This site on a ParB/Sulfiredoxin domain-containing protein from Cyanophyceae poses a problem of mixed charge: arginines and acidic loop residues lie close together, beside a small nonpolar patch. We approach it with a 66-residue helical minibinder. All structures and binding outcomes here are computed predictions, not laboratory measurements.

Target sequence: MPQTQRVSLSEIRHVDRSELRESRLNTLLNGYLPFEKVLESSSDPIALYPGTKPYDICDGRHRIYLARQKGYSSVSVVFA

Starting binder: NSEKLRKFLQDLAEKIKDHIPRVIEKLRQARSAEDIKQIFQQIYYFIRSLLRKIFVFFQEEIKENQ

Computed backbone of the complex, before any changes:
Amino acid sequence: MPQTQRVSLSEIRHVDRSELRESRLNTLLNGYLPFEKVLESSSDPIALYPGTKPYDICDGRHRIYLARQKGYSSVSVVFA
Amino acid sequence: NSEKLRKFLQDLAEKIKDHIPRVIEKLRQARSAEDIKQIFQQIYYFIRSLLRKIFVFFQEEIKENQ
């Protein structure tokens, strides 16, 4: 399993609502797992591209968008 | 378990559906050879990320069936 690390949401690029798929947002909001468990998943972590800040997103745009909306300050990620 | 595999493959498919439009948009916005190089590096990292998830999934299945 790749090592996760905690990254401030301020270090991750902005996610605009127009780049999101409504069906994915609905799945995250209406799933029976708590959002925190989905956000902090070790089996399917948020993945960022390596490089300079602000980091681009490899996987997890919808989760990052919702985490910001819900007031989180940081998320656990892996670098792709 | 065929249901576990189906859900795993469905999740991979959703990740690809999320990724393809972002690649297309980045290609449309690219203005230099360096931009194009960066886009292909990101495609490489994305594919590697998917392969790692597949490897881990089947490694865990092998362990559970032993």

Swaps are always in the binder, and the starting design is our first running best.

## Variant 1

Incorporating glutamate 14 to glutamine, lysine 15 to serine, lysine 17 to tryptophan and aspartate 18 to histidine is predicted to reduce affinity sharply. This stretch of helix 1 previously formed salt bridges with target Arg21, Arg24, Asp44 and Asp59. Removing those charges plausibly hurts, but no reliable pose emerges to inspect.

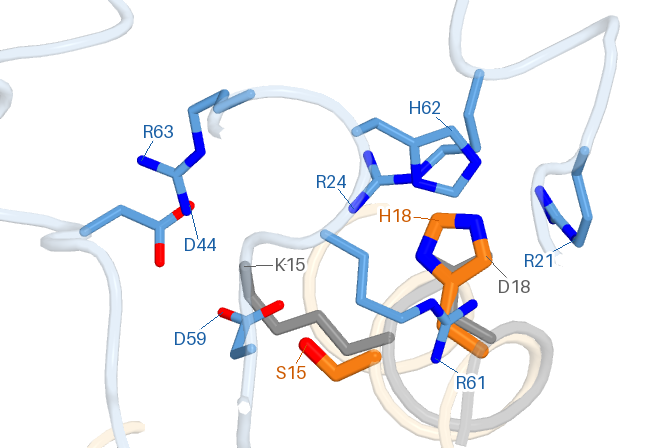
Lysine 15 to serine and aspartate 18 to histidine, overlaid on the earlier pose near target Arg21, Arg24, Asp44 and Asp59, with old side chains gray, new ones orange and target residues blue. These views use one predicted model apiece and draw its polar contacts as dashes; a bond that most other predictions lack is treated as absent in the text.

## Variant 2

The predicted effect of lysine 17 to glutamine and arginine 22 to aspartate, judged against the running best, is neutral. Position 22 trades a salt bridge with target Glu19 for one with Arg61, but now sits near the target's like-charged Asp56. These effects may cancel, and neither swap is kept.

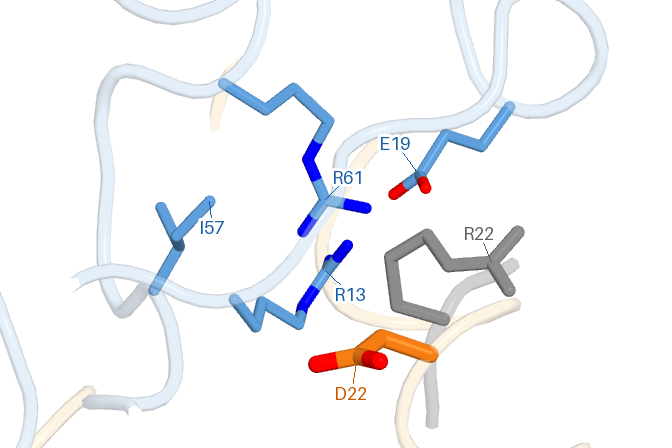
Arginine 22 to aspartate, near target Arg13, Glu19 and Arg61.

## Variant 3

With lysine 17 to aspartate, aspartate 18 to glutamine, arginine 22 to aspartate and lysine 26 to glutamate, the modelled binder associates far less readily. The new aspartates pair with target Arg21 and Arg61, but the pose shifts. They apparently cannot replace the bridges from binder Asp18 to target Arg21 and Arg24, and from binder Lys26 to target Asp56.

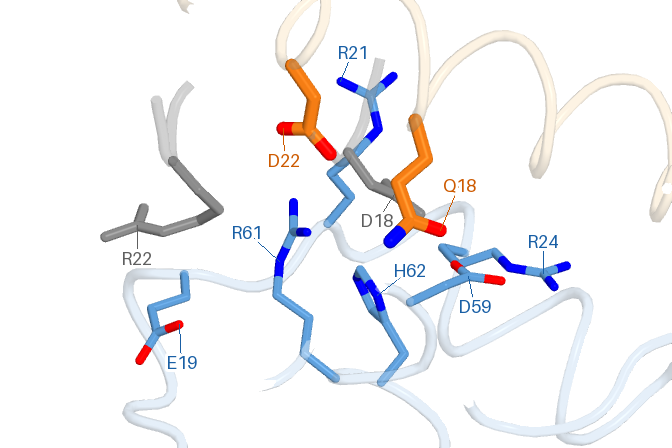
Aspartate 18 to glutamine and arginine 22 to aspartate, near target Arg21, Arg61 and His62.

## Variant 4

Should aspartate 11 to glutamate, glutamate 14 to glutamine, glutamine 42 to tyrosine and tyrosine 45 to phenylalanine be adopted, the predicted hold is far weaker. Both new rings on helix 2 still lie against target Tyr49. The cost may come from helix 1, where positions 11, 14 and 15 lose bridges to target Arg24, Arg21 and Asp44, respectively.

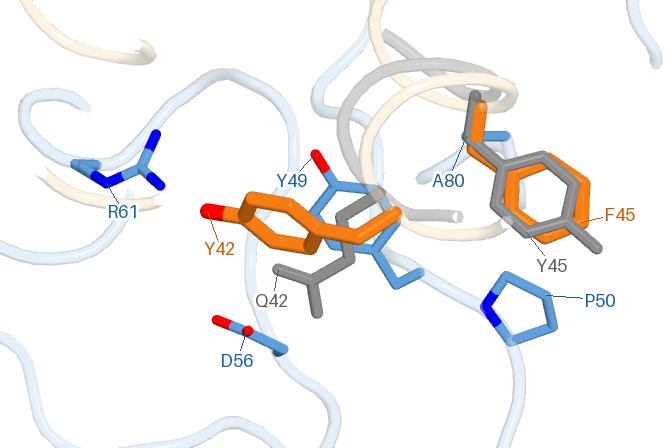
Tyrosine 45 to phenylalanine and glutamine 42 to tyrosine, near target Tyr49, Pro50 and Asp56.

## Variant 5

The variant with lysine 15 to alanine, aspartate 18 to glycine, arginine 52 to lysine and lysine 53 to proline is computed to bind far less strongly. Its placement is uncertain. Salt-bridging side chains disappear from both helices, and glycine and proline tend to destabilize helices, so folding may suffer too.

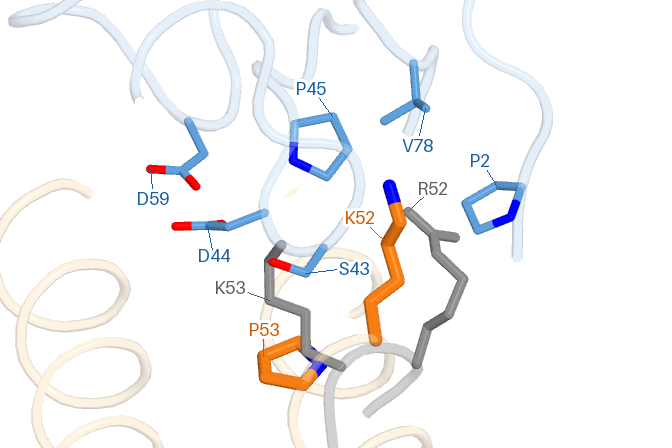
Arginine 52 to lysine and lysine 53 to proline, overlaid on the earlier pose near target Pro2 and Asp44.

## Variant 6

Incorporating glutamate 14 to asparagine, lysine 17 to glutamine, proline 21 to aspartate and glutamine 41 to threonine boosts predicted affinity. Binder Asn14 and Gln17 hydrogen-bond to target Arg24, binder Asp21 pairs with target Arg21, and binder Thr41 makes no lasting contact. Offering arginines oxygen atoms while removing a nearby lysine makes chemical sense, and losing proline may steady the helix. All four swaps enter the running best.

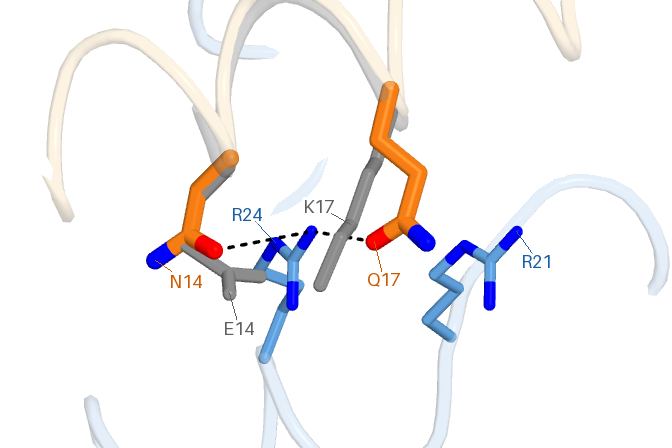
Glutamate 14 to asparagine and lysine 17 to glutamine, near target Arg21 and Arg24.

## Variant 7

The effect of arginine 22 to histidine and lysine 53 to alanine is a large reduction in predicted binding. The histidine settles against target Tyr49 and Asp56, while the alanine gives up a salt bridge to target Asp44. That lost charge is a likely cause, though the swaps are not separated.

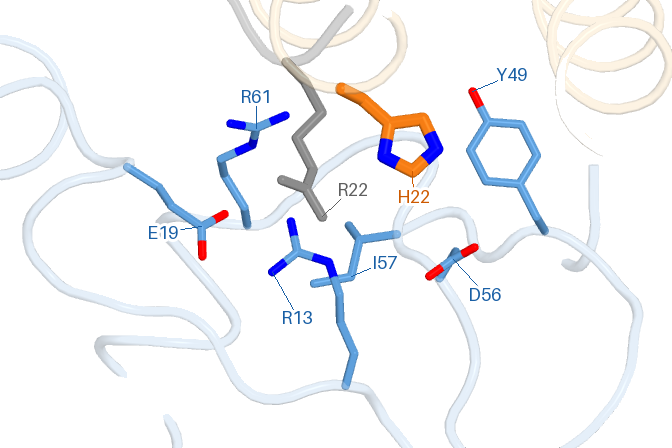
Arginine 22 to histidine, near target Tyr49 and Asp56.

## Variant 8

Carrying tyrosine 45 to glutamine and arginine 52 to leucine, the binder is expected to associate about as readily as the running best. The glutamine still meets target Tyr49, while these positions lose contact with target Pro50, Ala80 and Pro2. Those contacts seem dispensable, but the swaps are not retained.

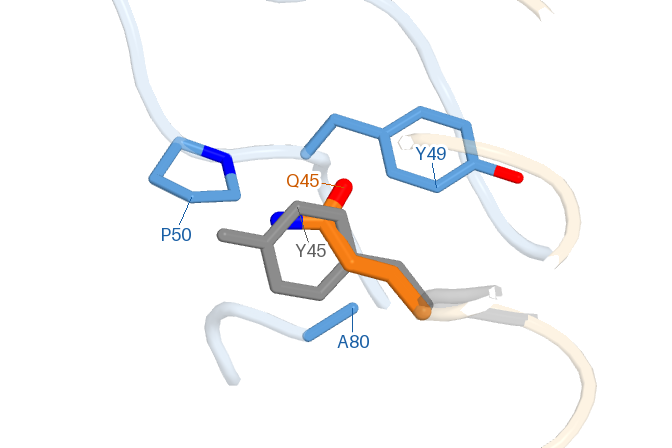
Tyrosine 45 to glutamine, near target Tyr49, Pro50 and Ala80.

## Variant 9

Should aspartate 18 to tyrosine and glutamine 42 to glutamate be adopted, the target is predicted to be held far more weakly. The pose shifts, and the tyrosine hydrogen-bonds to target Arg13 and Glu19, probably a poor substitute for bridging Arg21 and Arg24. The glutamate also replaces a hydrogen bond to target Asp56 with a meeting of like charges.

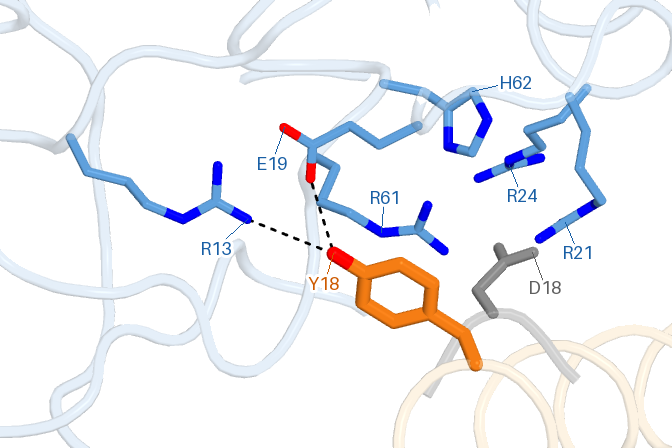
Aspartate 18 to tyrosine, near target Arg13, Glu19, Arg21 and Arg24.

## Variant 10

The variant combining lysine 15 to tyrosine and aspartate 21 to serine is modelled as binding far less strongly. The tyrosine reaches the backbone of target Cys58, but bridges to target Asp44, Asp59 and Arg21 vanish and the binder moves. Neutral hydroxyls seem unable to stand in for these charges.

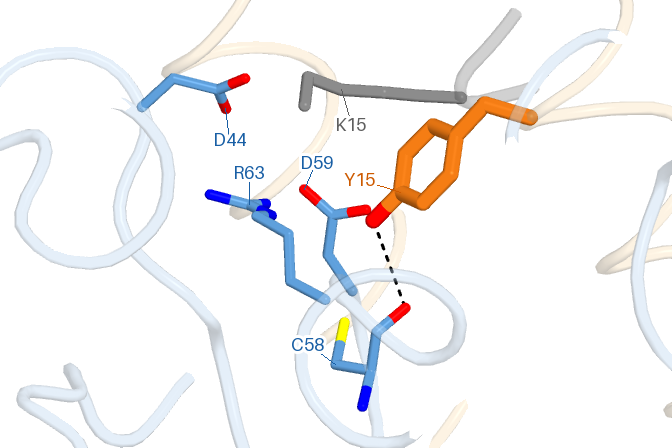
Lysine 15 to tyrosine, near target Asp44, Cys58 and Asp59.

## Variant 11

Incorporating aspartate 11 to lysine and serine 49 to valine raises predicted affinity. Neither old residue had a consistent partner in the running best. Now the lysine pairs with target Asp44, and the valine nestles against target Ala47, Cys58 and Ala80. Complementing the acidic loop and covering nonpolar surface could each help, and both swaps are carried forward.

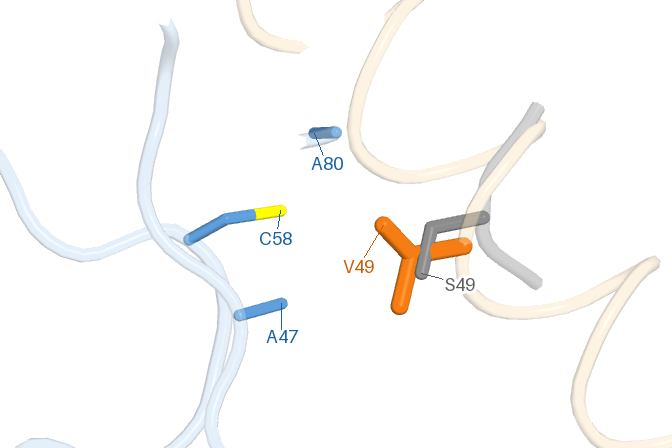
Serine 49 to valine, near target Ala47, Cys58 and Ala80.

## Variant 12

The computed effect of lysine 11 to alanine, histidine 19 to phenylalanine, glutamine 42 to asparagine and arginine 52 to tryptophan is neutral. Position 11 loses its bridge to target Asp44, position 42 loses its hydrogen bond to target Asp56, and position 19 still only grazes the surface. The tryptophan may compensate by lying against target Met1 and Pro45. The running best stands.

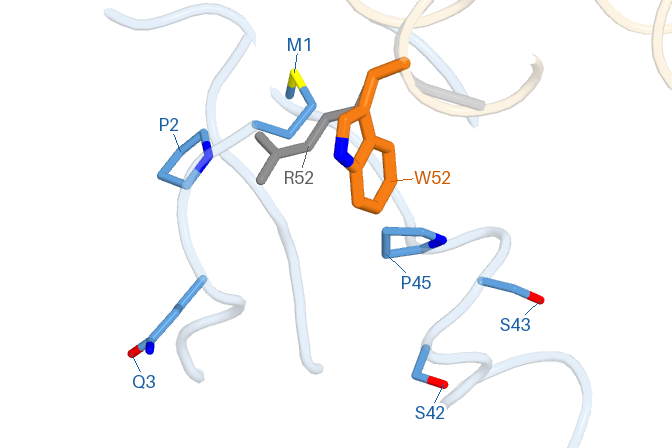
Arginine 52 to tryptophan, near target Met1, Pro2 and Pro45.

## Variant 13

With lysine 15 to histidine, glutamine 42 to tyrosine, arginine 48 to phenylalanine and valine 56 to isoleucine, the binder is predicted to associate far less readily. There is no trustworthy pose to explain why. Histidine, being mostly uncharged, would probably fail to keep the lysine's bridges to target Asp44 and Asp59.

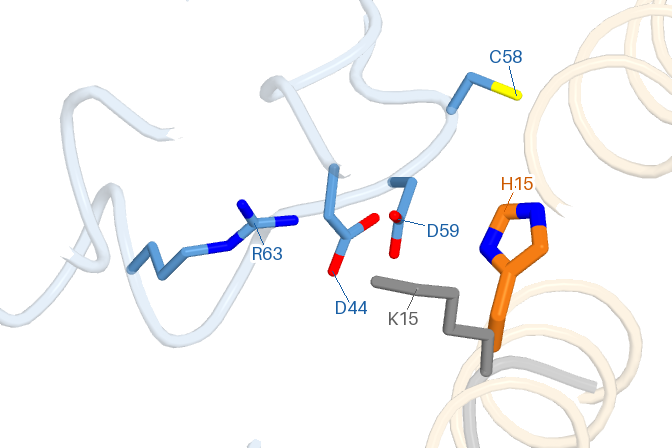
Lysine 15 to histidine, near target Asp44 and Asp59.

## Variant 14

Should arginine 22 to aspartate and tyrosine 45 to glutamine be adopted, the expected hold is about equally tight. A salt bridge to target Glu19 and contact with target Pro50 go, again suggesting that both positions are tolerant. Neither swap is kept.

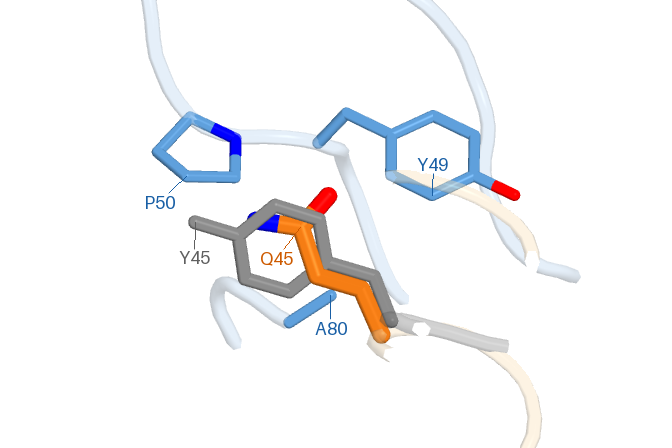
Tyrosine 45 to glutamine, beside target Tyr49, Pro50 and Ala80.

## Variant 15

The variant with lysine 11 to alanine, asparagine 14 to glycine, arginine 22 to valine and lysine 53 to arginine is computed to bind about as strongly as the running best, which stays. Positions 11 and 22 lose salt bridges. What remains apparently suffices: glycine keeps the backbone hydrogen bond to target Arg24, valine rests against target Arg61, and arginine preserves the bridge to target Asp44.

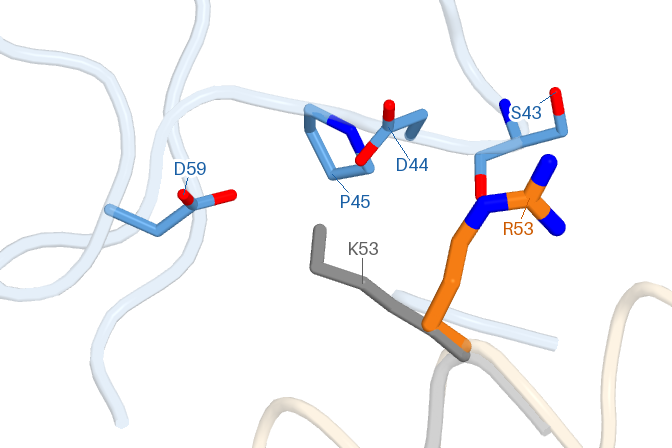
Lysine 53 to arginine, near target Ser43 and Asp44.

## Variant 16

Incorporating lysine 11 to glutamate and asparagine 14 to aspartate lowers predicted affinity. The glutamate cannot pair with target Asp44. The new aspartate engages target Arg21 instead of Arg24, and binder Asp18 also loses its bridge to target Arg24, so the added acids may disturb an already well-matched network.

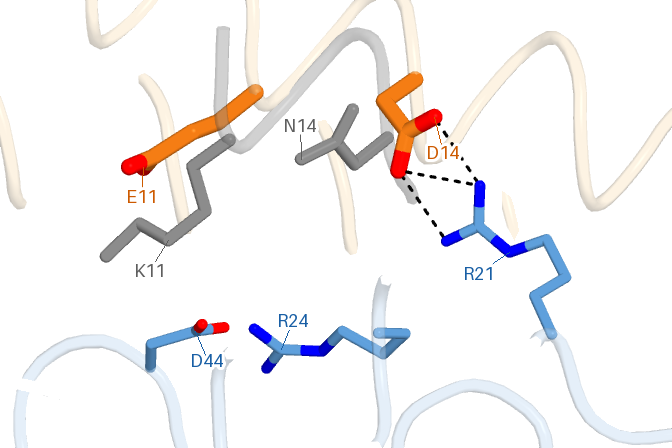
Asparagine 14 to aspartate and lysine 11 to glutamate, near target Arg21, Arg24 and Asp44.

## What the target wants

The best design overall is variant 11, which includes the swaps of variant 6: NSEKLRKFLQKLANKIQDHIDRVIEKLRQARSAEDIKQIFTQIYYFIRVLLRKIFVFFQEEIKENQ

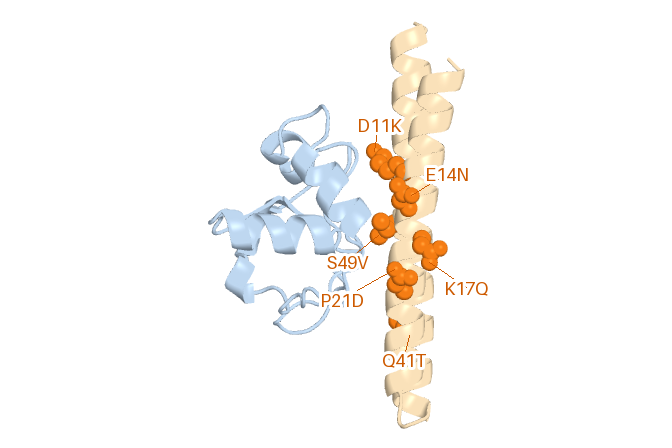
The whole final complex, with the target pale blue, the binder pale orange and side chains that differ from the start as orange spheres.

The predictions favor charge matched locally. Target Arg21 and Arg24 suit acids at binder positions 18 and 21, with neutral residues at 14 and 17. Target Asp44 and Asp59 suit lysine at binder position 15 and lysine or arginine at 53. Binder Lys11 joins this group but appears dispensable, while binder Lys26 pairs with target Asp56.

On helix 2, the predictions favor nonpolar Val49 beside Phe46, covering the patch around target Cys58, and an amide at 42 against target Tyr49. Binder positions 22, 45 and 52 accept varied side chains.

The main things to avoid are removing the charge at binder positions 15, 18 or 53, and placing tyrosine or glutamate at 42. Every such variant is predicted to bind far more weakly, although each carries other swaps, so the individual roles remain inferences.